# A minibinder against RNA polymerase sigma factor SigV

Target, SigV from Clostridiaceae: MLDLKETIKNAQNGNDSAFSTLIKLNKGKLYRTAYLYVKNEEEALDILSDTVYKAYLNIKKLKEPEFFNTWIMRILINTASDTLKKKKKLRYIDDYEKFKIVDEKFGSSIVEKVDLYKAIDCLNINYKNIIILKFFEDMTIKEISAVLKRPEGTIKVYLSRAIKKLKIELKEDFI

Starting binder: NDDDDDDDDDDDDDDFYLFMRIAGKIYFVMLRILFGGSDDDNERELKRLLRMLRRVLRRLRRR

A model of the two together, with the target as the first chain:
Amino acid sequence: MLDLKETIKNAQNGNDSAFSTLIKLNKGKLYRTAYLYVKNEEEALDILSDTVYKAYLNIKKLKEPEFFNTWIMRILINTASDTLKKKKKLRYIDDYEKFKIVDEKFGSSIVEKVDLYKAIDCLNINYKNIIILKFFEDMTIKEISAVLKRPEGTIKVYLSRAIKKLKIELKEDFI
Amino acid sequence: NDDDDDDDDDDDDDDFYLFMRIAGKIYFVMLRILFGGSDDDNERELKRLLRMLRRVLRRLRRR
């Protein structure tokens, strides 16, 4: 059975096989999170690769090994945010057309969810980060605070504001 | 001094939070179908999530 704390310590001591194991355990979550930001498979893989590279170079600096998952998610969020700043004004429509194909196959109201996903994409980056971590990655306020390095009170306020913005954008869908 | 202001917002927020969480799960299942290919497990999970979503949407629309 894998001892996660020992694996992290081995990776910190230069064991490349231990580091690779940690990445394999996390890469699915990291990739899907990157995809939420860039909506492009090739760009999401680039963000994942950059994240893994930065983690490899910096894992010895991780002072508390039990925080590895929070630590690497922070690297990913920062890498994705930097990528978005460089690209600005890119269209995200390809995802939503593909979702329409699934909608037709399953005879469902996925189109209403597409409006939600578009509304999330239009949030400023601070609100978007919190919505993604809270509702897509199922994190608590405390975990989000650790990932984003912001006080819990700030996270609570931003979450409340982001929810209010989303409710306004979607109000006609719920009436 | 008054606790009265808080009660109605809590119920709305709970259902909207559930809606958001279900939508997040649906997004990831759709990604698995689109990029990993459709299989019976993914399709069954999507149908289950869509049923849950319909229930939550009915509650939100009645308010």

All structures, and all judgments of whether a mutation strengthened, weakened or preserved binding, were computed rather than measured.

## The aromatic residues of helix 1 and their neighbours

The first mutant, Y27D/F28E/K47Q, was inferior to the starting binder by the score. Binder Y27 had lain against target L36, K39, F99, Y117 and F136, binder F28 against target R32, L36 and F136, and binder K47 against target F106. The mutant could not be placed reliably. Two carboxylates probably suited this largely nonpolar surface poorly, although the mutations were not separated.

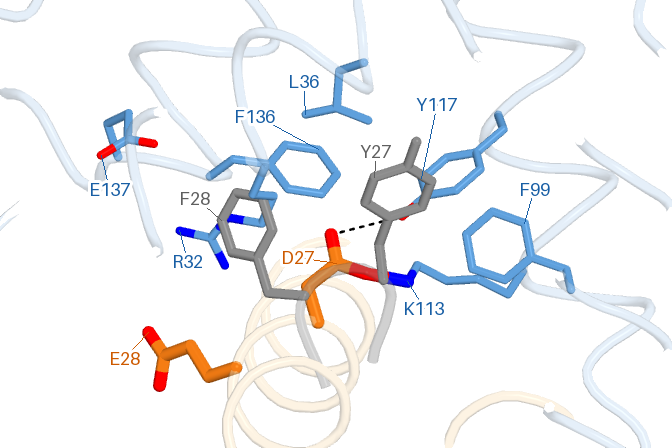
Y27D and F28E near target R32, L36, F99, Y117 and F136, with old side chains gray, new ones orange and target residues blue. Dashes in these pictures mark polar contacts in a single prediction; only those that persist from model to model count as bonds in the text.

With F35M, predicted affinity rose. The phenylalanine, on helix 1, had rested on target Y35 and E41, whereas methionine reached target Y31. A flexible side chain may have fitted this edge of the site more easily. The mutant became the best design so far.

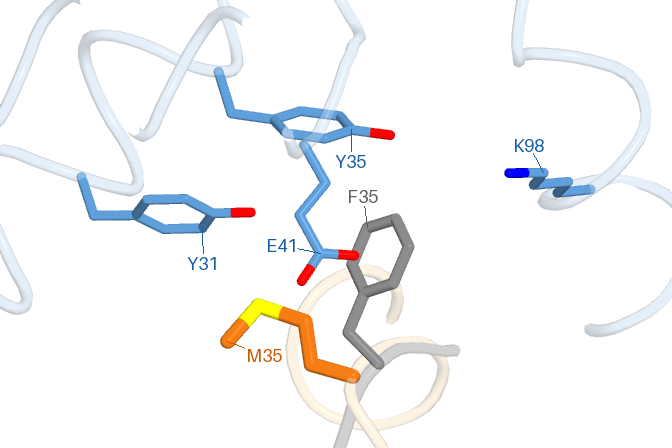
F35M with target Y31, Y35 and E41.

F28R lowered predicted affinity sharply. The binder's ring had covered target R32, L36, F136 and E137. Arginine formed a salt bridge with target D138, but left L36 and F136 and brought its positive charge close to R32. The new ion pair apparently could not repay the lost nonpolar packing.

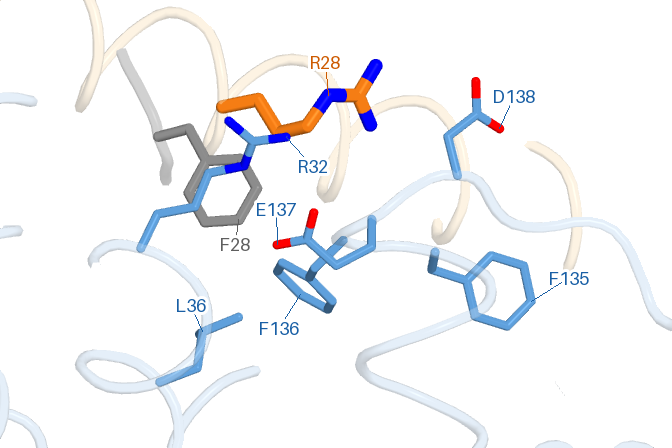
F28R with target R32, L36, F136 and D138.

Predicted affinity fell with L31M. Methionine kept the leucine's contacts with target R32 and Y35 and added Y31 and F99, so the local contacts did not explain the result. Elsewhere, the backbone hydrogen bond from binder A23 to target Y117 disappeared, perhaps reflecting a less favorable seating of helix 1.

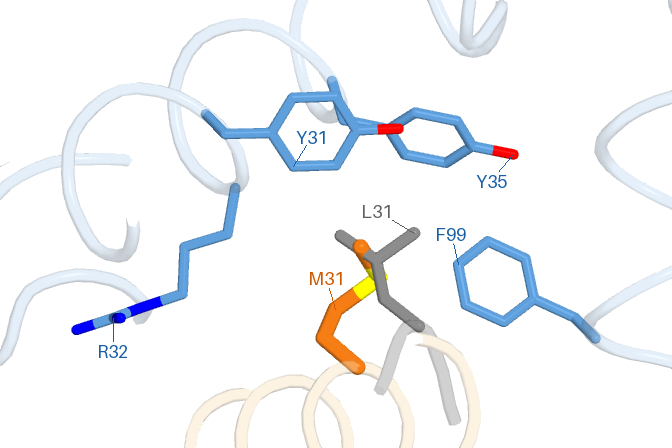
L31M with target Y31, R32, Y35 and F99.

## Helix 2 and the contact face of helix 1

The L57I mutant was superior by the score and was carried forward with F35M. On helix 2, leucine and isoleucine both lay against target E112 and F174. The unchanged contacts offered no explanation, though the different branching may have improved the fit.

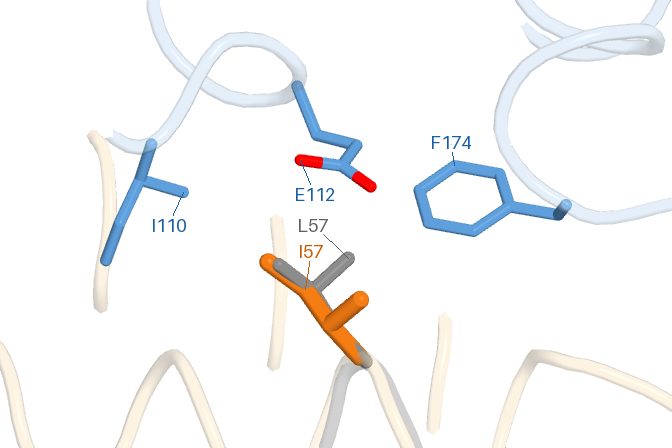
L57I with target E112 and F174.

For F28R/L31M/I33M, predicted affinity fell. Binder R28 hydrogen-bonded to the backbone of target F135 and F136, but again lost L36 and sat near the like-charged R32. Binder M31 added target Y31, while binder M33 gave up the isoleucine's contacts with target V102 and F106. The first two mutations had each been unfavorable alone, and the contribution of I33M remained unknown.

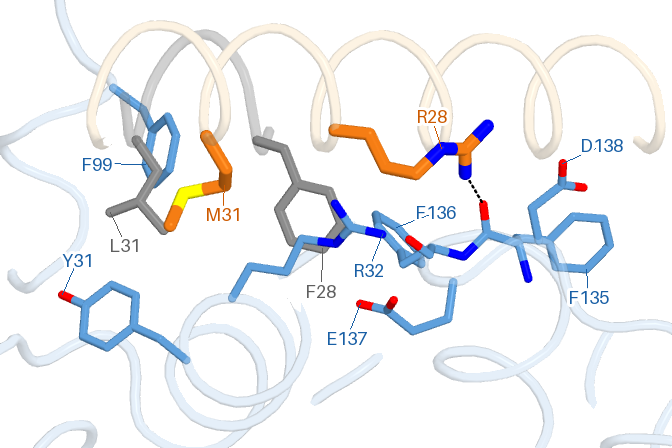
F28R and L31M with target Y31, R32, F135 and F136.

A23S caused a large fall in predicted affinity. Alanine, on helix 1, had both nestled against target Y117 and hydrogen-bonded to it through the backbone. Serine retained only the hydrogen bond, suggesting that a hydroxyl was poorly accommodated where the helix passed so close to the target.

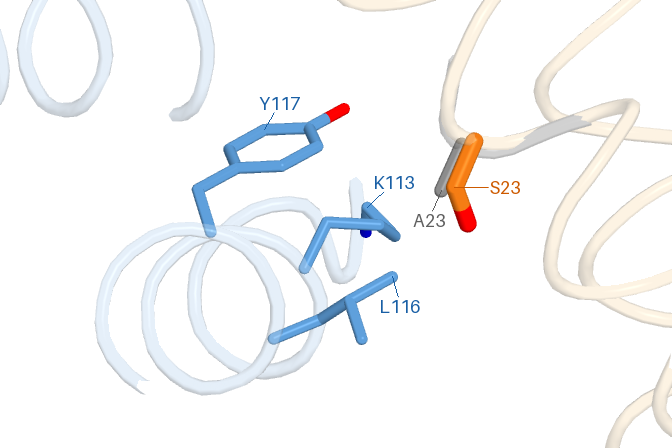
A23S with target K113, L116 and Y117.

F28R, applied alone to the design now carrying L57I, was far inferior by the score. Arginine touched target F136 and D138 and hydrogen-bonded to the F135 backbone, but lost L36 and E137 and still neighboured R32. Polar contacts again seemed a poor substitute for the ring.

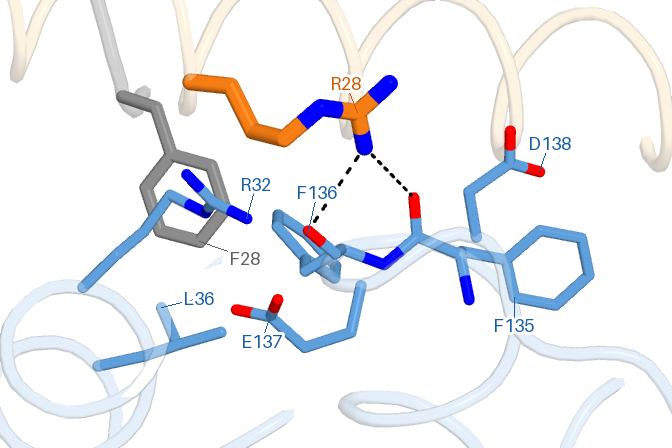
F28R with target R32, L36, F135, F136 and D138.

Predicted affinity dropped steeply with L34F. Leucine, late in helix 1, had fitted against target K98, F99 and V102, of which phenylalanine reached only K98. The larger, rigid ring was probably the wrong shape for this hollow, despite being hydrophobic.

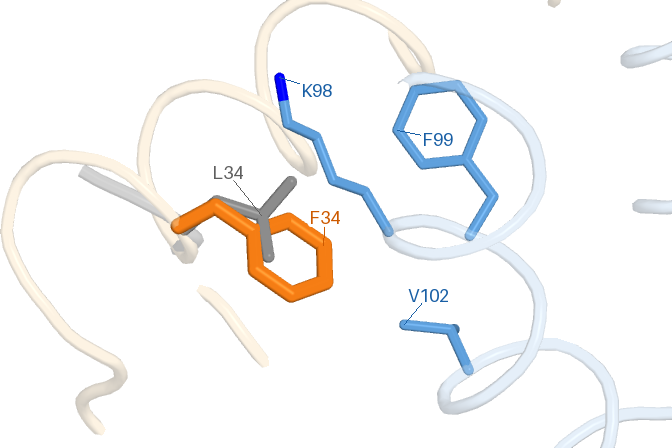
L34F with target K98, F99 and V102.

The R61K mutant, altered near the end of helix 2, was inferior by the score. Lysine preserved the salt bridge with target E112 and touched F174, but lost the hydrogen bond to the D173 backbone. Arginine's broad guanidinium group may have been needed to engage both partners at once.

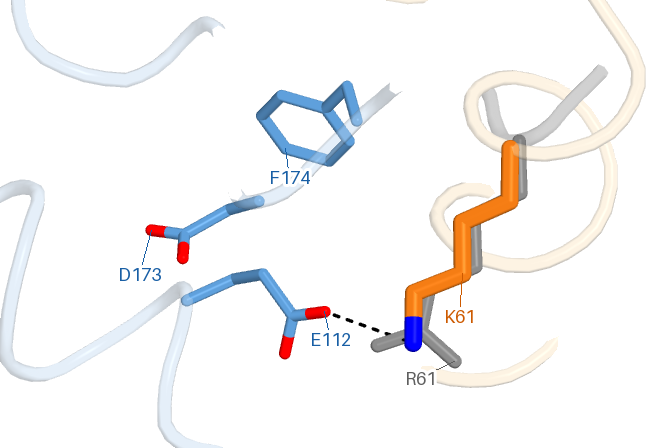
R61K with target E112, D173 and F174.

## The surfaces around the target's S108 loop, F99 and F136

With N1D/R21K/L50E, predicted affinity rose. Binder position 1 made no lasting contact before or after. On helix 1, K21 kept the arginine's salt bridge with target D138 and added packing against F135. On helix 2, L50 had touched only target I110, whereas E50 also lay along G107 and S108, hydrogen-bonded to the S108 side chain and backbone, and paired with K113.

These polar partners plausibly outweighed the nearby negative charge of target D103, but no mutation was tested singly. All three were retained in the best design so far.

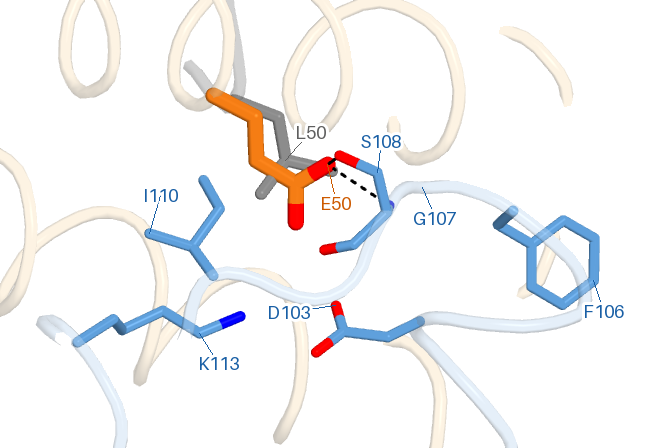
L50E with target D103, G107, S108, I110 and K113.

L34Q made predicted affinity fall sharply. Glutamine held none of the leucine's contacts with target K98, F99 and V102, and the binder shifted on the target. Together with L34F, this suggested that the position required both nonpolar character and a leucine-like shape.

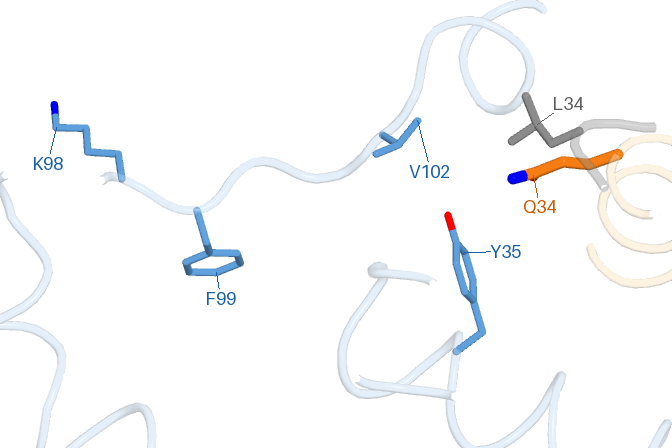
L34Q with target K98, F99 and V102.

D12Y/A23S/L31M was inferior by the score. Like the aspartate before it, binder Y12 only grazed the target, near K167. Binder S23 lost the backbone hydrogen bond to target Y117, and binder M31 again added target Y31. The decline agreed in direction with the earlier single A23S and L31M mutants, leaving the effect of D12Y unresolved.

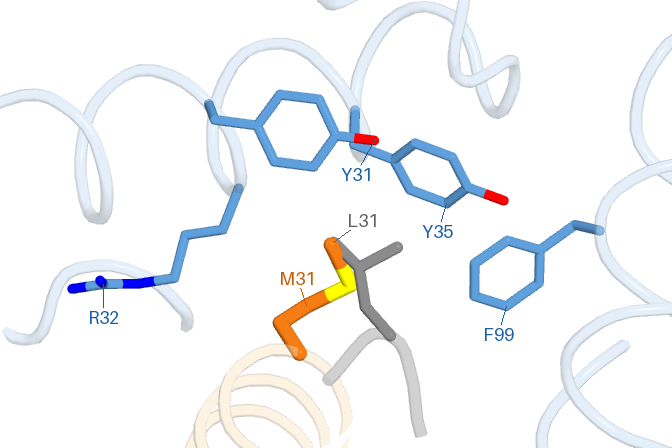
L31M with target Y31, R32 and Y35.

When F28R was introduced into the design carrying K21 and E50, predicted affinity fell steeply. Arginine hydrogen-bonded to the backbone of target F136, but again left L36 and approached the positive charge of R32. Binder K21 also lost its salt bridge with target D138, so the disturbance appeared to extend along helix 1.

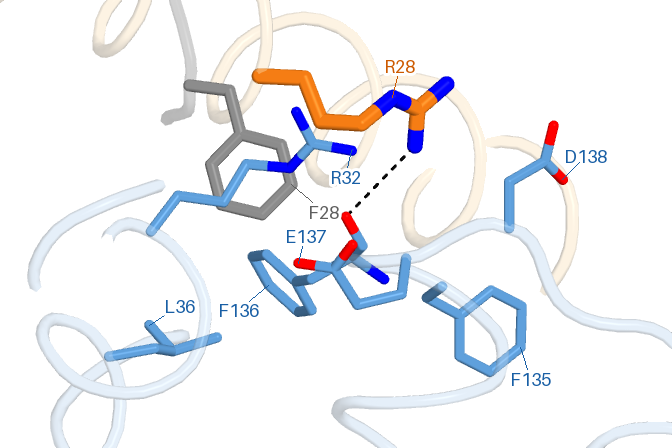
F28R with target R32, L36, F136 and D138.

The F28N/E43M/E50L mutant was far inferior by the score. Binder N28 hydrogen-bonded to target R32 and the F136 backbone but no longer packed against L36 or F136. Binder M43, on helix 2, touched target F106 as glutamate had. Binder L50 still touched target S108 but lost the hydrogen bonds to it and the salt bridge with K113. The changes at either 28 or 50 could have accounted for the fall.

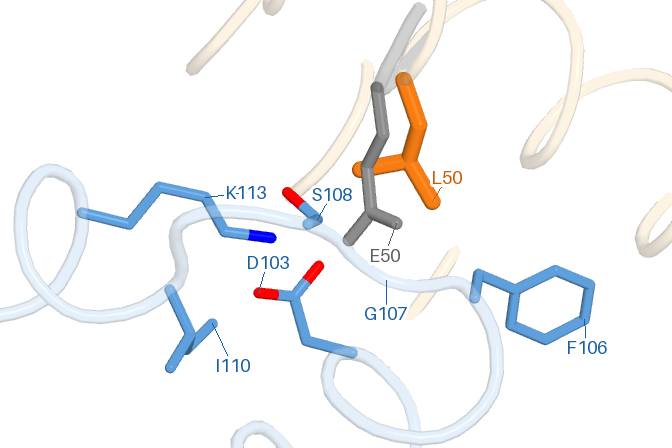
E50L with target D103, S108, I110 and K113.

M30Q lowered predicted affinity greatly. Methionine, on helix 1, had spanned target F99, V102, K113 and Y117, whereas glutamine touched only F106 and the binder moved. Since the two side chains are similar in length, the polar amide was the likely cause in this mostly hydrophobic pocket.

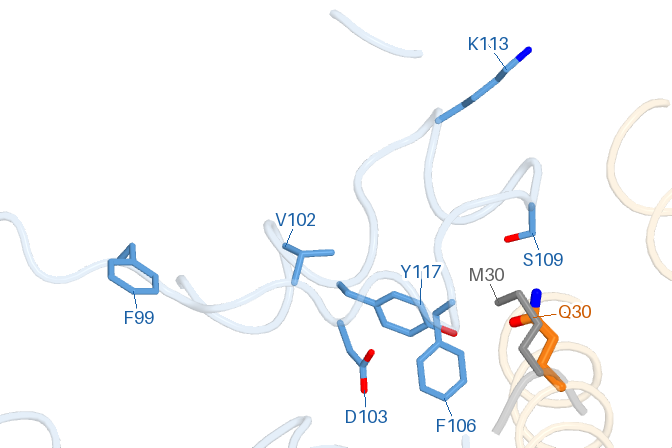
M30Q with target F99, V102, F106, K113 and Y117.

## The final design and the preferences of SigV

The best design overall carried N1D/R21K/F35M/L50E/L57I. It was far superior to the starting binder by the score, and its interface was predicted with confidence.

Final binder: DDDDDDDDDDDDDDDFYLFMKIAGKIYFVMLRILMGGSDDDNERELKRLERMLRRVIRRLRRR

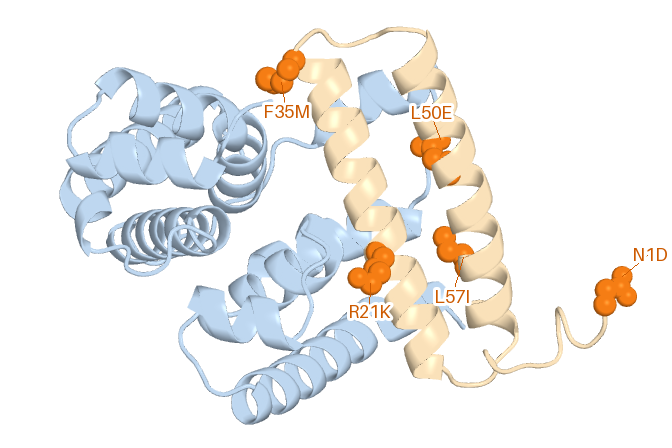
The final complex, with the target pale blue, the binder pale orange and side chains that differ from the start as orange spheres.

The predictions favored a nonpolar face on binder helix 1: phenylalanine at 28 against target R32, L36 and F136, methionine at 30 and leucine at 34 against target F99 and V102, and alanine at 23 beside target Y117. Leucine was preferred to methionine at 31, and methionine to phenylalanine at 35. Binder Y27 lay at the centre of this face but was changed only in combination. Binder F16, Y17, F19 and M20, never varied, covered the target surface around L116, F135, I163 and F174.

On helix 2, the predictions favored isoleucine at 57 against target F174, and arginine at 61 bridging target E112 and the D173 backbone. Glutamate at 50, facing target S108 and K113, and lysine at 21 on helix 1, facing target D138, were supported only as part of a combined mutant.

The changes to avoid, by these predictions, were polar side chains at 23, 28, 30 and 34, notably arginine at 28 beside target R32, and a bulky ring at 34. New hydrogen bonds and salt bridges did not appear to compensate for lost packing in the core of the interface.